The starting design is an 87-residue minibinder that sits against its target, an ATP/GTP-binding protein from Flavobacteriaceae, on a surface made mostly of loops.

Target sequence: MKYKMTFLLLTLLYIGNIQAQDFGTKWVVKGLEAPESVVYDHTSKQYYVSNVSGQPAEKNGQGFISILSSDGKILVKKWISGLNAPKGLGLYYNQLFIADIDEVIQVDVQEGKIVKRFPAEGATFLNDIEIAVDGAVYVTDTFGGNSIYRIRDSQIELWLKNEALDYPNGLKLVDDSILVSTWGVVTNSETFGTEIPGKLLKVNLETKQITELSKPTGNLDGLEAFKDYFLVSDWISGGLISIDGEGKSQLVKELKPGSADFFYNKSENLILVPQMLDNELIALQLK

Starting design: MPRKPRIVKLKRKGDKIKFVLKAPDVGWEFTYNAEELPDGKFKTTLITPTPNTFEQAKKVTVKLEGKKLEVYNLKGELLAEAEVEEE

This is the structural model for those sequences.
Amino acid sequence: MKYKMTFLLLTLLYIGNIQAQDFGTKWVVKGLEAPESVVYDHTSKQYYVSNVSGQPAEKNGQGFISILSSDGKILVKKWISGLNAPKGLGLYYNQLFIADIDEVIQVDVQEGKIVKRFPAEGATFLNDIEIAVDGAVYVTDTFGGNSIYRIRDSQIELWLKNEALDYPNGLKLVDDSILVSTWGVVTNSETFGTEIPGKLLKVNLETKQITELSKPTGNLDGLEAFKDYFLVSDWISGGLISIDGEGKSQLVKELKPGSADFFYNKSENLILVPQMLDNELIALQLK
Amino acid sequence: MPRKPRIVKLKRKGDKIKFVLKAPDVGWEFTYNAEELPDGKFKTTLITPTPNTFEQAKKVTVKLEGKKLEVYNLKGELLAEAEVEEE
Repeated sequence: MKYKMTFLLLTLLYIGNIQAQDFGTKWVVKGLEAPESVVYDHTSKQYYVSNVSGQPAEKNGQGFISILSSDGKILVKKWISGLNAPKGLGLYYNQLFIADIDEVIQVDVQEGKIVKRFPAEGATFLNDIEIAVDGAVYVTDTFGGNSIYRIRDSQIELWLKNEALDYPNGLKLVDDSILVSTWGVVTNSETFGTEIPGKLLKVNLETKQITELSKPTGNLDGLEAFKDYFLVSDWISGGLISIDGEGKSQLVKELKPGSADFFYNKSENLILVPQMLDNELIALQLK
Repeated sequence: MPRKPRIVKLKRKGDKIKFVLKAPDVGWEFTYNAEELPDGKFKTTLITPTPNTFEQAKKVTVKLEGKKLEVYNLKGELLAEAEVEEE
């Protein structure tokens, strides 16, 4: 009798613990305008949040960056303004890089000023940013041509253009590679949307070889690498999805449609998820 | 399961119709001009700048049945319909 009860109890606890443990809401920030990306400045202990404030490819001059407190209050709603459709953010020391349709904008966060613009010739939908330890900046162009751009030595260049990038969105540097979460094939003429959902890719930084790490899983946006799994957001479903080392995907949190380019604040063990369609930012406590 | 675009603006002036389709996924809006031809068909043009990689999938044709504008993709599938507001 002990063996049967012990086995059943362990099985139920194990299954419940895996699915139930993961993400409690710590706070929610309201009053943003189509927020897409967020980064943490551990020097000032503040968040920067991009606000598209309009259509995602429209050059309307209404886009802006907000400053939030570490506990989820808007400190300055329109800190850097007059942008078009700012999406991905990357912070390198006191330099904030902003992907804005066809250019990357560099802001000195201590001065609160735009200090440089990097026109990305050929780009039409610059999206996520990832910065290497040496300061090289990688930027996806999701819908403009299956491309990744790179800023190095204050020069922007087309780093990789390949249809196998599968409409690239999120980026994360891991070891000798950059991981890419993808939107998928966007040629469905019935829905104006995705024909084949996106997946997780690995691109070798030296050879540029592209390897599929998962099957089609969703319309992916945010991407983070943990020790034993990857976490992605699905913009259409609102799901946070884990992908293990074997490429198996699992829904681990249901959020709302428009869950965009999330950020892992390791120092607080928080996942910051822009809720683009709800004009909110949600902070999830990771256990 | 598949969500279709919807008409969010529709205006007729003479032989010209301007309308806007809103995509359900990213919420993009696509503006079209439709001009009535002598044979009663419409020449419909996508005027919103659209990335080449999916521009073809956003092209449409229209029919006007009385006051009802019907919008079809190039495969002939009905996407949306709405009553035309008269000027």

All structures here are predicted, and the verdicts on binding are computed from their interfaces rather than measured.

The binder's Pro5, Leu21, Ala23, Phe30, Lys58 and Leu79 gather around target Phe192, while its Trp28, Pro51 and Phe54 meet target Phe143. Hydrogen bonds link the backbone of binder Glu29 to target Gln55, binder Thr53 to the backbone of target Phe143, and binder Asn73 to the backbone of target Ser189. Each design below mutates the working design, meaning the best binder so far.

## Design 1: W28M

Binder Trp28, on strand 3, lies against target Pro56, Phe125 and Phe143. The bottom line on W28M is improved predicted binding, and the mutation is kept.

Met28 only grazes target Gln55, Pro56 and Ala57. Nearby, binder Asp25 moves from target Ile236 to Thr191, and binder Val26 trades target Trp235 for Phe192. A slimmer, flexible side chain may let the binder settle better around target Phe192.

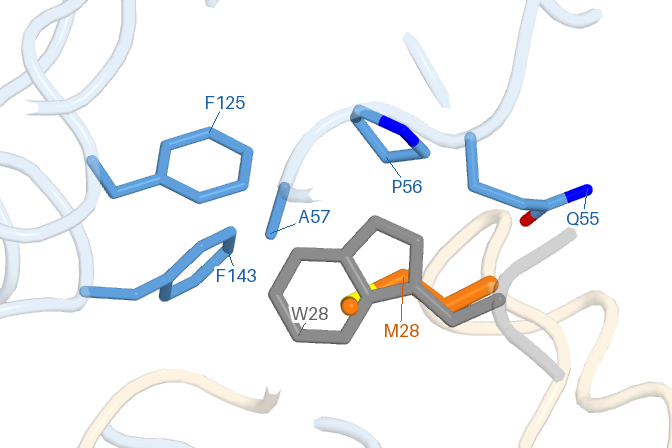
W28M is shown with the old side chain in gray, the new one in orange, and target Gln55, Pro56, Ala57, Phe125 and Phe143 in blue. Here and below, any dashes link polar atoms that lie close in one sampled model; the text follows the consensus of the predictions, so the two can differ.

## Design 2: D25Q

Binder Asp25, in a loop, now rests on target Thr191. D25Q is worth a look, because it is predicted to improve binding, and it joins the working design.

Gln25 touches the same threonine, so the contacts do not explain the gain. A neutral amide may be easier to shield from water than a carboxylate.

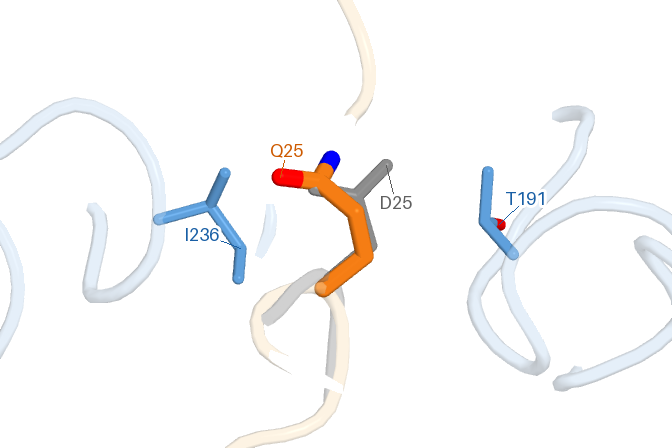
D25Q is shown with target Thr191 and Ile236.

## Design 3: N73R

The binder's loop residue Asn73 touches target Ser189 and hydrogen-bonds to its backbone. The takeaway for N73R is that predicted binding deteriorates sharply, so Asn73 stays.

The variant cannot be placed reliably on the target. Arginine probably cannot reproduce the short amide's hydrogen bond.

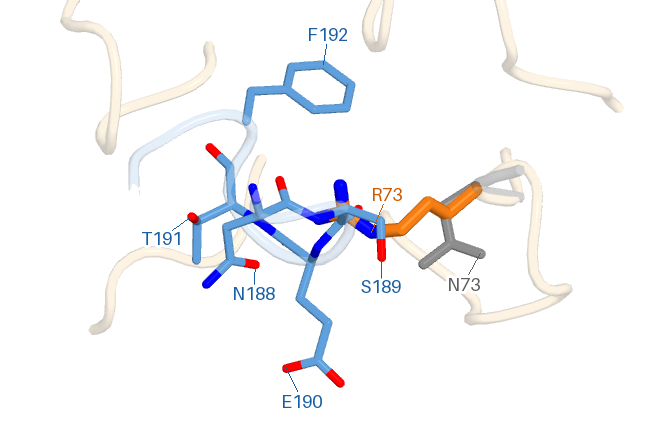
N73R is overlaid on the earlier pose, beside target Asn188 through Phe192.

## Design 4: A23S and T53F

Binder Ala23, on strand 2, touches target Phe192, while binder Thr53 bonds to the backbone of target Phe143 and contacts target Tyr167. With A23S and T53F, note that predicted binding goes down steeply. Neither is kept.

No dependable complex emerges. Serine may put a hydroxyl in a nonpolar contact, or phenylalanine may crowd its loop, but their effects cannot be separated.

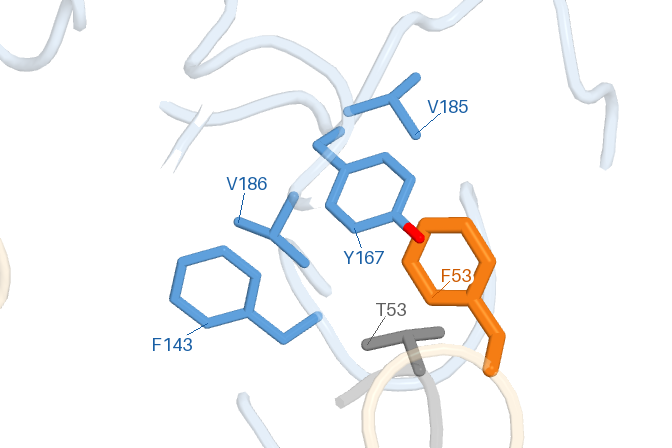
T53F is overlaid on the earlier pose, near target Phe143, Tyr167 and Val186.

## Design 5: Q25D and V26S

Binder Gln25 contacts target Thr191, and its loop neighbor Val26 contacts target Phe192. For Q25D with V26S, the model expects binding to fall a long way, and the working design stands.

The binding mode becomes uncertain. This sequence differs from design 1 only by V26S, which implicates the serine, probably because it replaces a hydrophobic contact with a polar one.

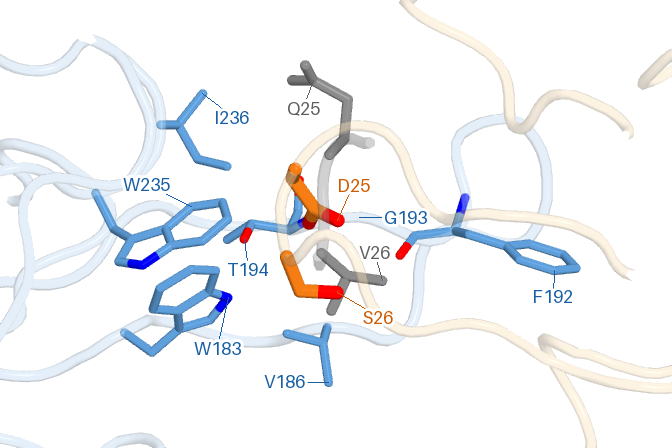
Q25D and V26S are shown with target residues including Trp183, Phe192, Trp235 and Ile236.

## Design 6: L21S and P51A

Binder Leu21, on strand 2, meets target Phe192, and binder Pro51 lies against target Phe125 and Phe143. The bottom line on L21S with P51A is much poorer predicted binding, and both are dropped.

The prediction settles on no clear arrangement. Each mutation removes nonpolar surface next to an aromatic ring, and losing proline may also loosen its loop, so either could be responsible.

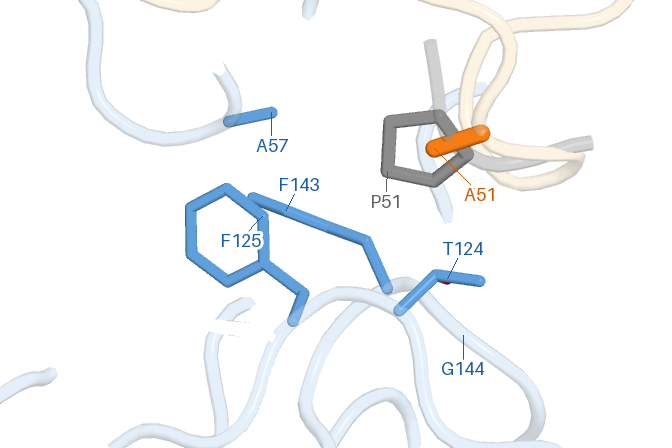
P51A is overlaid on the earlier pose, near target Ala57, Phe125 and Phe143.

## Design 7: G27L

Binder Gly27, on strand 3, lightly brushes target Gln55, Pro56 and Trp235. G27L deserves a look, because it is predicted to impair binding severely. Glycine is retained.

Leu27 reaches target Trp235, Met276 and Leu277, yet added hydrophobic contact does not ensure a better fit. The position may need glycine's small size or backbone freedom.

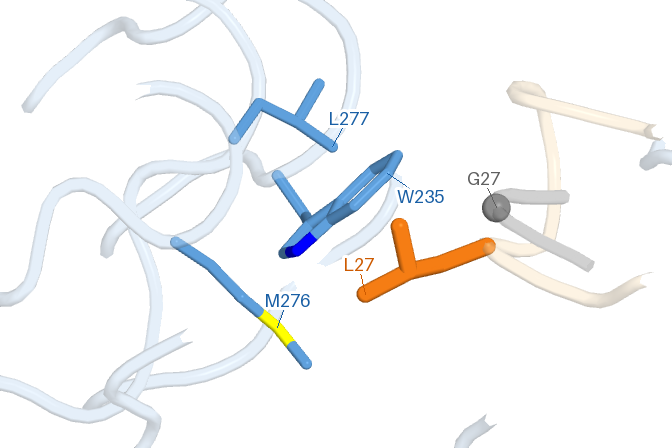
G27L is shown with target Trp235, Met276 and Leu277.

## Design 8: Q25L

Binder Gln25 sits against target Thr191. The takeaway for Q25L is that modelled binding deteriorates greatly, so glutamine stays.

There is no trustworthy pose to inspect. Since aspartate is tolerated and glutamine preferred, this loop position seems to favor a polar, uncharged side chain.

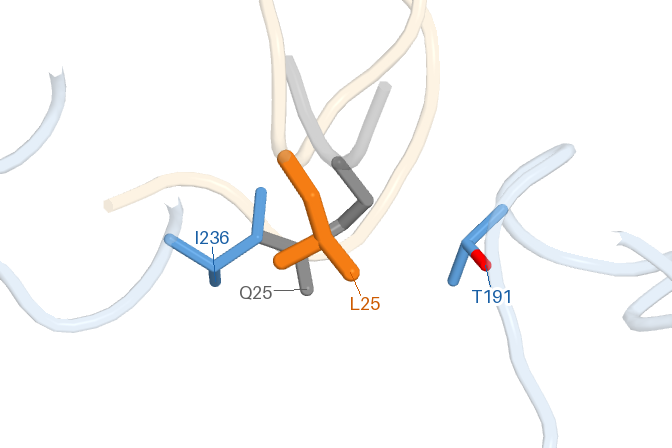
Q25L is overlaid on the earlier pose, with target Thr191 and Ile236.

## Design 9: L79N

Binder Leu79, on strand 7, leans on target Glu190 and Phe192. With L79N, note that predicted binding goes down sharply, and the mutation is discarded.

The binder's placement is now unclear. Asparagine is close to leucine in size, so the likely problem is a polar amide where the target's ring had a hydrocarbon partner.

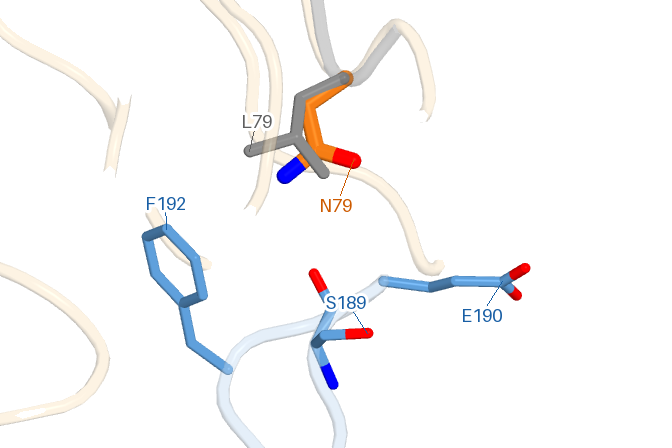
L79N is overlaid on the earlier pose, beside target Ser189, Glu190 and Phe192.

## Design 10: P5L and T53A

Binder Pro5 contacts target Thr191 and Phe192. In another loop, binder Thr53 touches target Tyr167 and bonds to the backbone of target Phe143. For P5L with T53A, the model expects binding to rise, and both enter the working design.

Leu5 keeps proline's partners. Ala53 lies against target Phe143 and Tyr167, with a backbone-to-backbone hydrogen bond to the former. Binder Met1 gains contact with target Ile236, Pro257 and Leu277, while binder Leu21, Ala23 and Val26 leave target Phe192. Leucine may cover that ring better, and alanine may let its loop approach more closely, but neither can be credited alone.

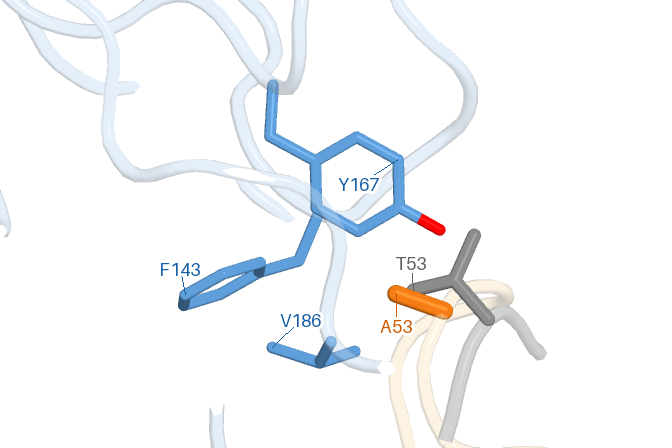
T53A is shown with target Phe143, Tyr167 and Val186.

## Design 11: G27R and K75Q

Binder Gly27 skims target Gln55, Pro56 and Trp235, and binder Lys75 just reaches target Ser189. The bottom line on G27R with K75Q is far poorer predicted binding, so neither is carried forward.

Arg27 contacts target Trp235, Ile236, Pro257 and Leu277 and bonds to the isoleucine's backbone, while binder Met1 loses target Ile236 and Leu277. Binder Glu29 loses its hydrogen bond, and Gln75 remains peripheral. As in design 7, bulk at position 27 may disturb the fit, although K75Q could contribute.

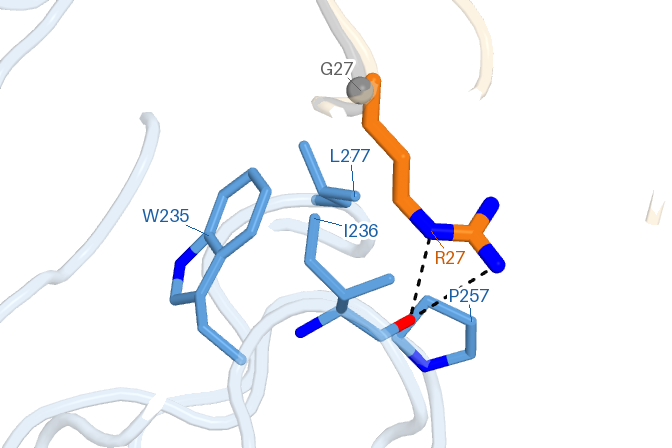
G27R is shown with the old binder overlaid on the new pose, near target Trp235, Ile236, Pro257 and Leu277.

## Design 12: F54Y

The binder's loop residue Phe54 rests against target Phe143 and Val186. F54Y is worth a look, because one added hydroxyl is predicted to impair binding greatly. Phenylalanine stays.

Tyr54 keeps both partners, but binder Asn52 loses a backbone hydrogen bond with target Phe143, and binder Met1 slips off target Ile236 and Leu277. Accommodating the hydroxyl in this nonpolar patch may shift the binder.

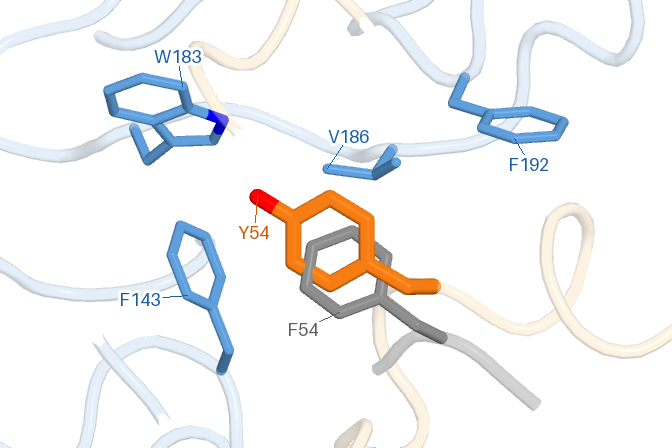
F54Y is shown with target Phe143, Trp183, Val186 and Phe192.

## Design 13: L5N and A53V

Binder Leu5 covers target Thr191 and Phe192, and binder Ala53 meets target Phe143 and Tyr167. The takeaway for L5N with A53V is that predicted binding deteriorates severely, and the pair is set aside.

No reliable structure results. Asparagine may suit the aromatic contact poorly, or valine may crowd its loop, and the cause is unresolved.

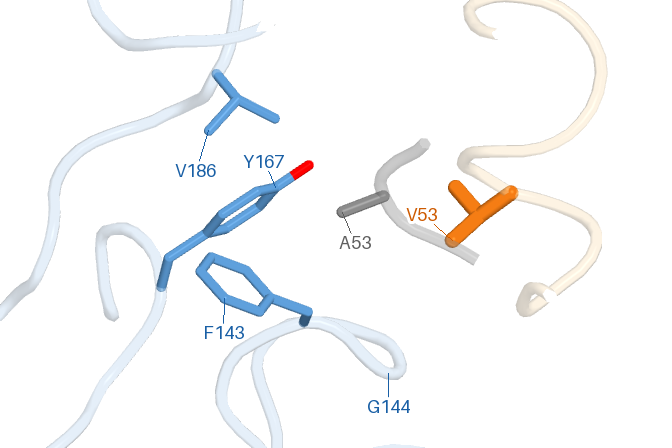
A53V is overlaid on the earlier pose, near target Phe143, Gly144, Tyr167 and Val186.

## Design 14: K75H

Binder Lys75, in a loop, makes only glancing contact with target Ser189. With K75H, note that predicted binding stays about level, so the working design keeps lysine.

His75 touches the serine just as lightly, which suggests that this position contributes little.

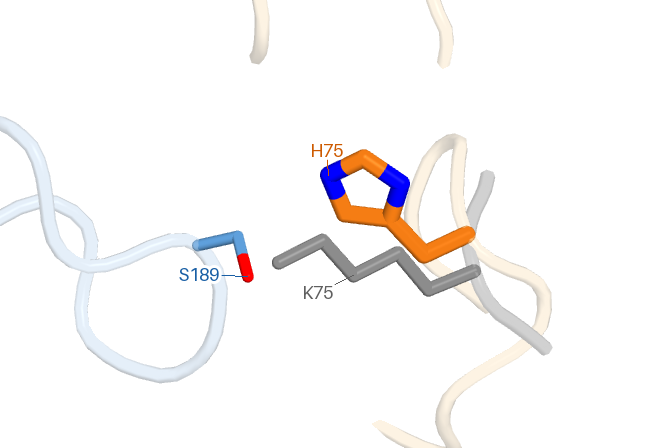
K75H is shown with target Ser189.

## Design 15: A53V and N73E

Binder Ala53 shares a backbone hydrogen bond with target Phe143 and touches target Tyr167, while binder Asn73 bonds to the backbone of target Ser189. For A53V with N73E, the model expects binding to fall steeply, and neither is adopted.

Val53 adds contact with target Val186, but both it and binder Asn52 lose their backbone bonds to target Phe143. Glu73 hardly reaches target Ser189 and lacks asparagine's hydrogen bond. Either disruption could explain the decline.

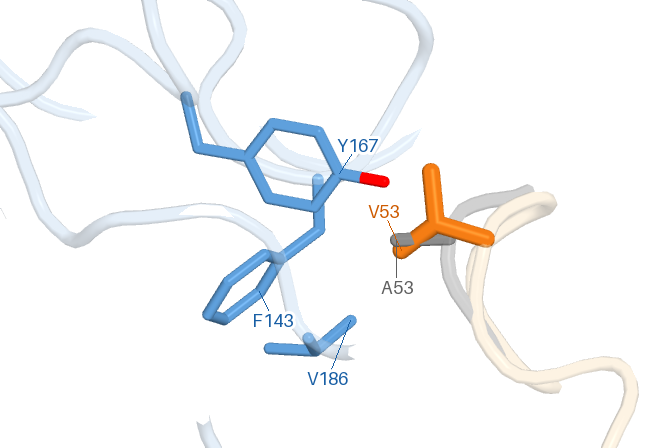
A53V is shown with target Phe143, Tyr167 and Val186.

## The resulting binder

Design 10 is the best overall. It carries P5L, D25Q, W28M and T53A, and is predicted to bind far better than the start, with a confidently modelled interface.

Final design: MPRKLRIVKLKRKGDKIKFVLKAPQVGMEFTYNAEELPDGKFKTTLITPTPNAFEQAKKVTVKLEGKKLEVYNLKGELLAEAEVEEE

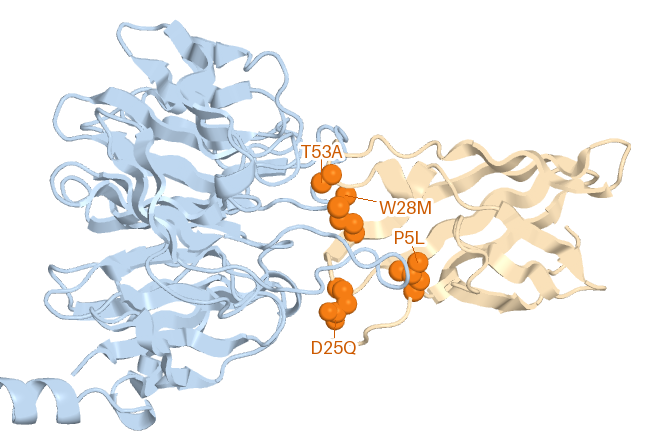
The final complex is shown with the target in pale blue, the binder in pale orange, and the side chains that differ from the start as orange spheres.

## What this target wants

The predictions favor nonpolar side chains around target Phe192 and Phe143. Binder Leu5, Phe30 and Leu79 cover the first, and binder Pro51, Ala53 and Phe54 cover the second, while binder Met1 lies across target Trp235, Ile236, Pro257 and Leu277. They also favor preserving the hydrogen bonds made by the binder's backbone at Glu29, Asn52 and Ala53, and by its Asn73. Elsewhere on the binder they prefer a neutral, polar glutamine at 25, glycine at 27 and a flexible methionine at 28, while position 75 accepts lysine or histidine.

The binder changes to avoid, by these predictions, are leucine at 25, bulk at 27, a hydroxyl at 26 or 54, a long charged residue at 73 and a polar one at 79. Polar residues at 5, 21 and 23, alanine at 51, and valine or phenylalanine at 53 are also suspect, though each is tested only alongside another mutation.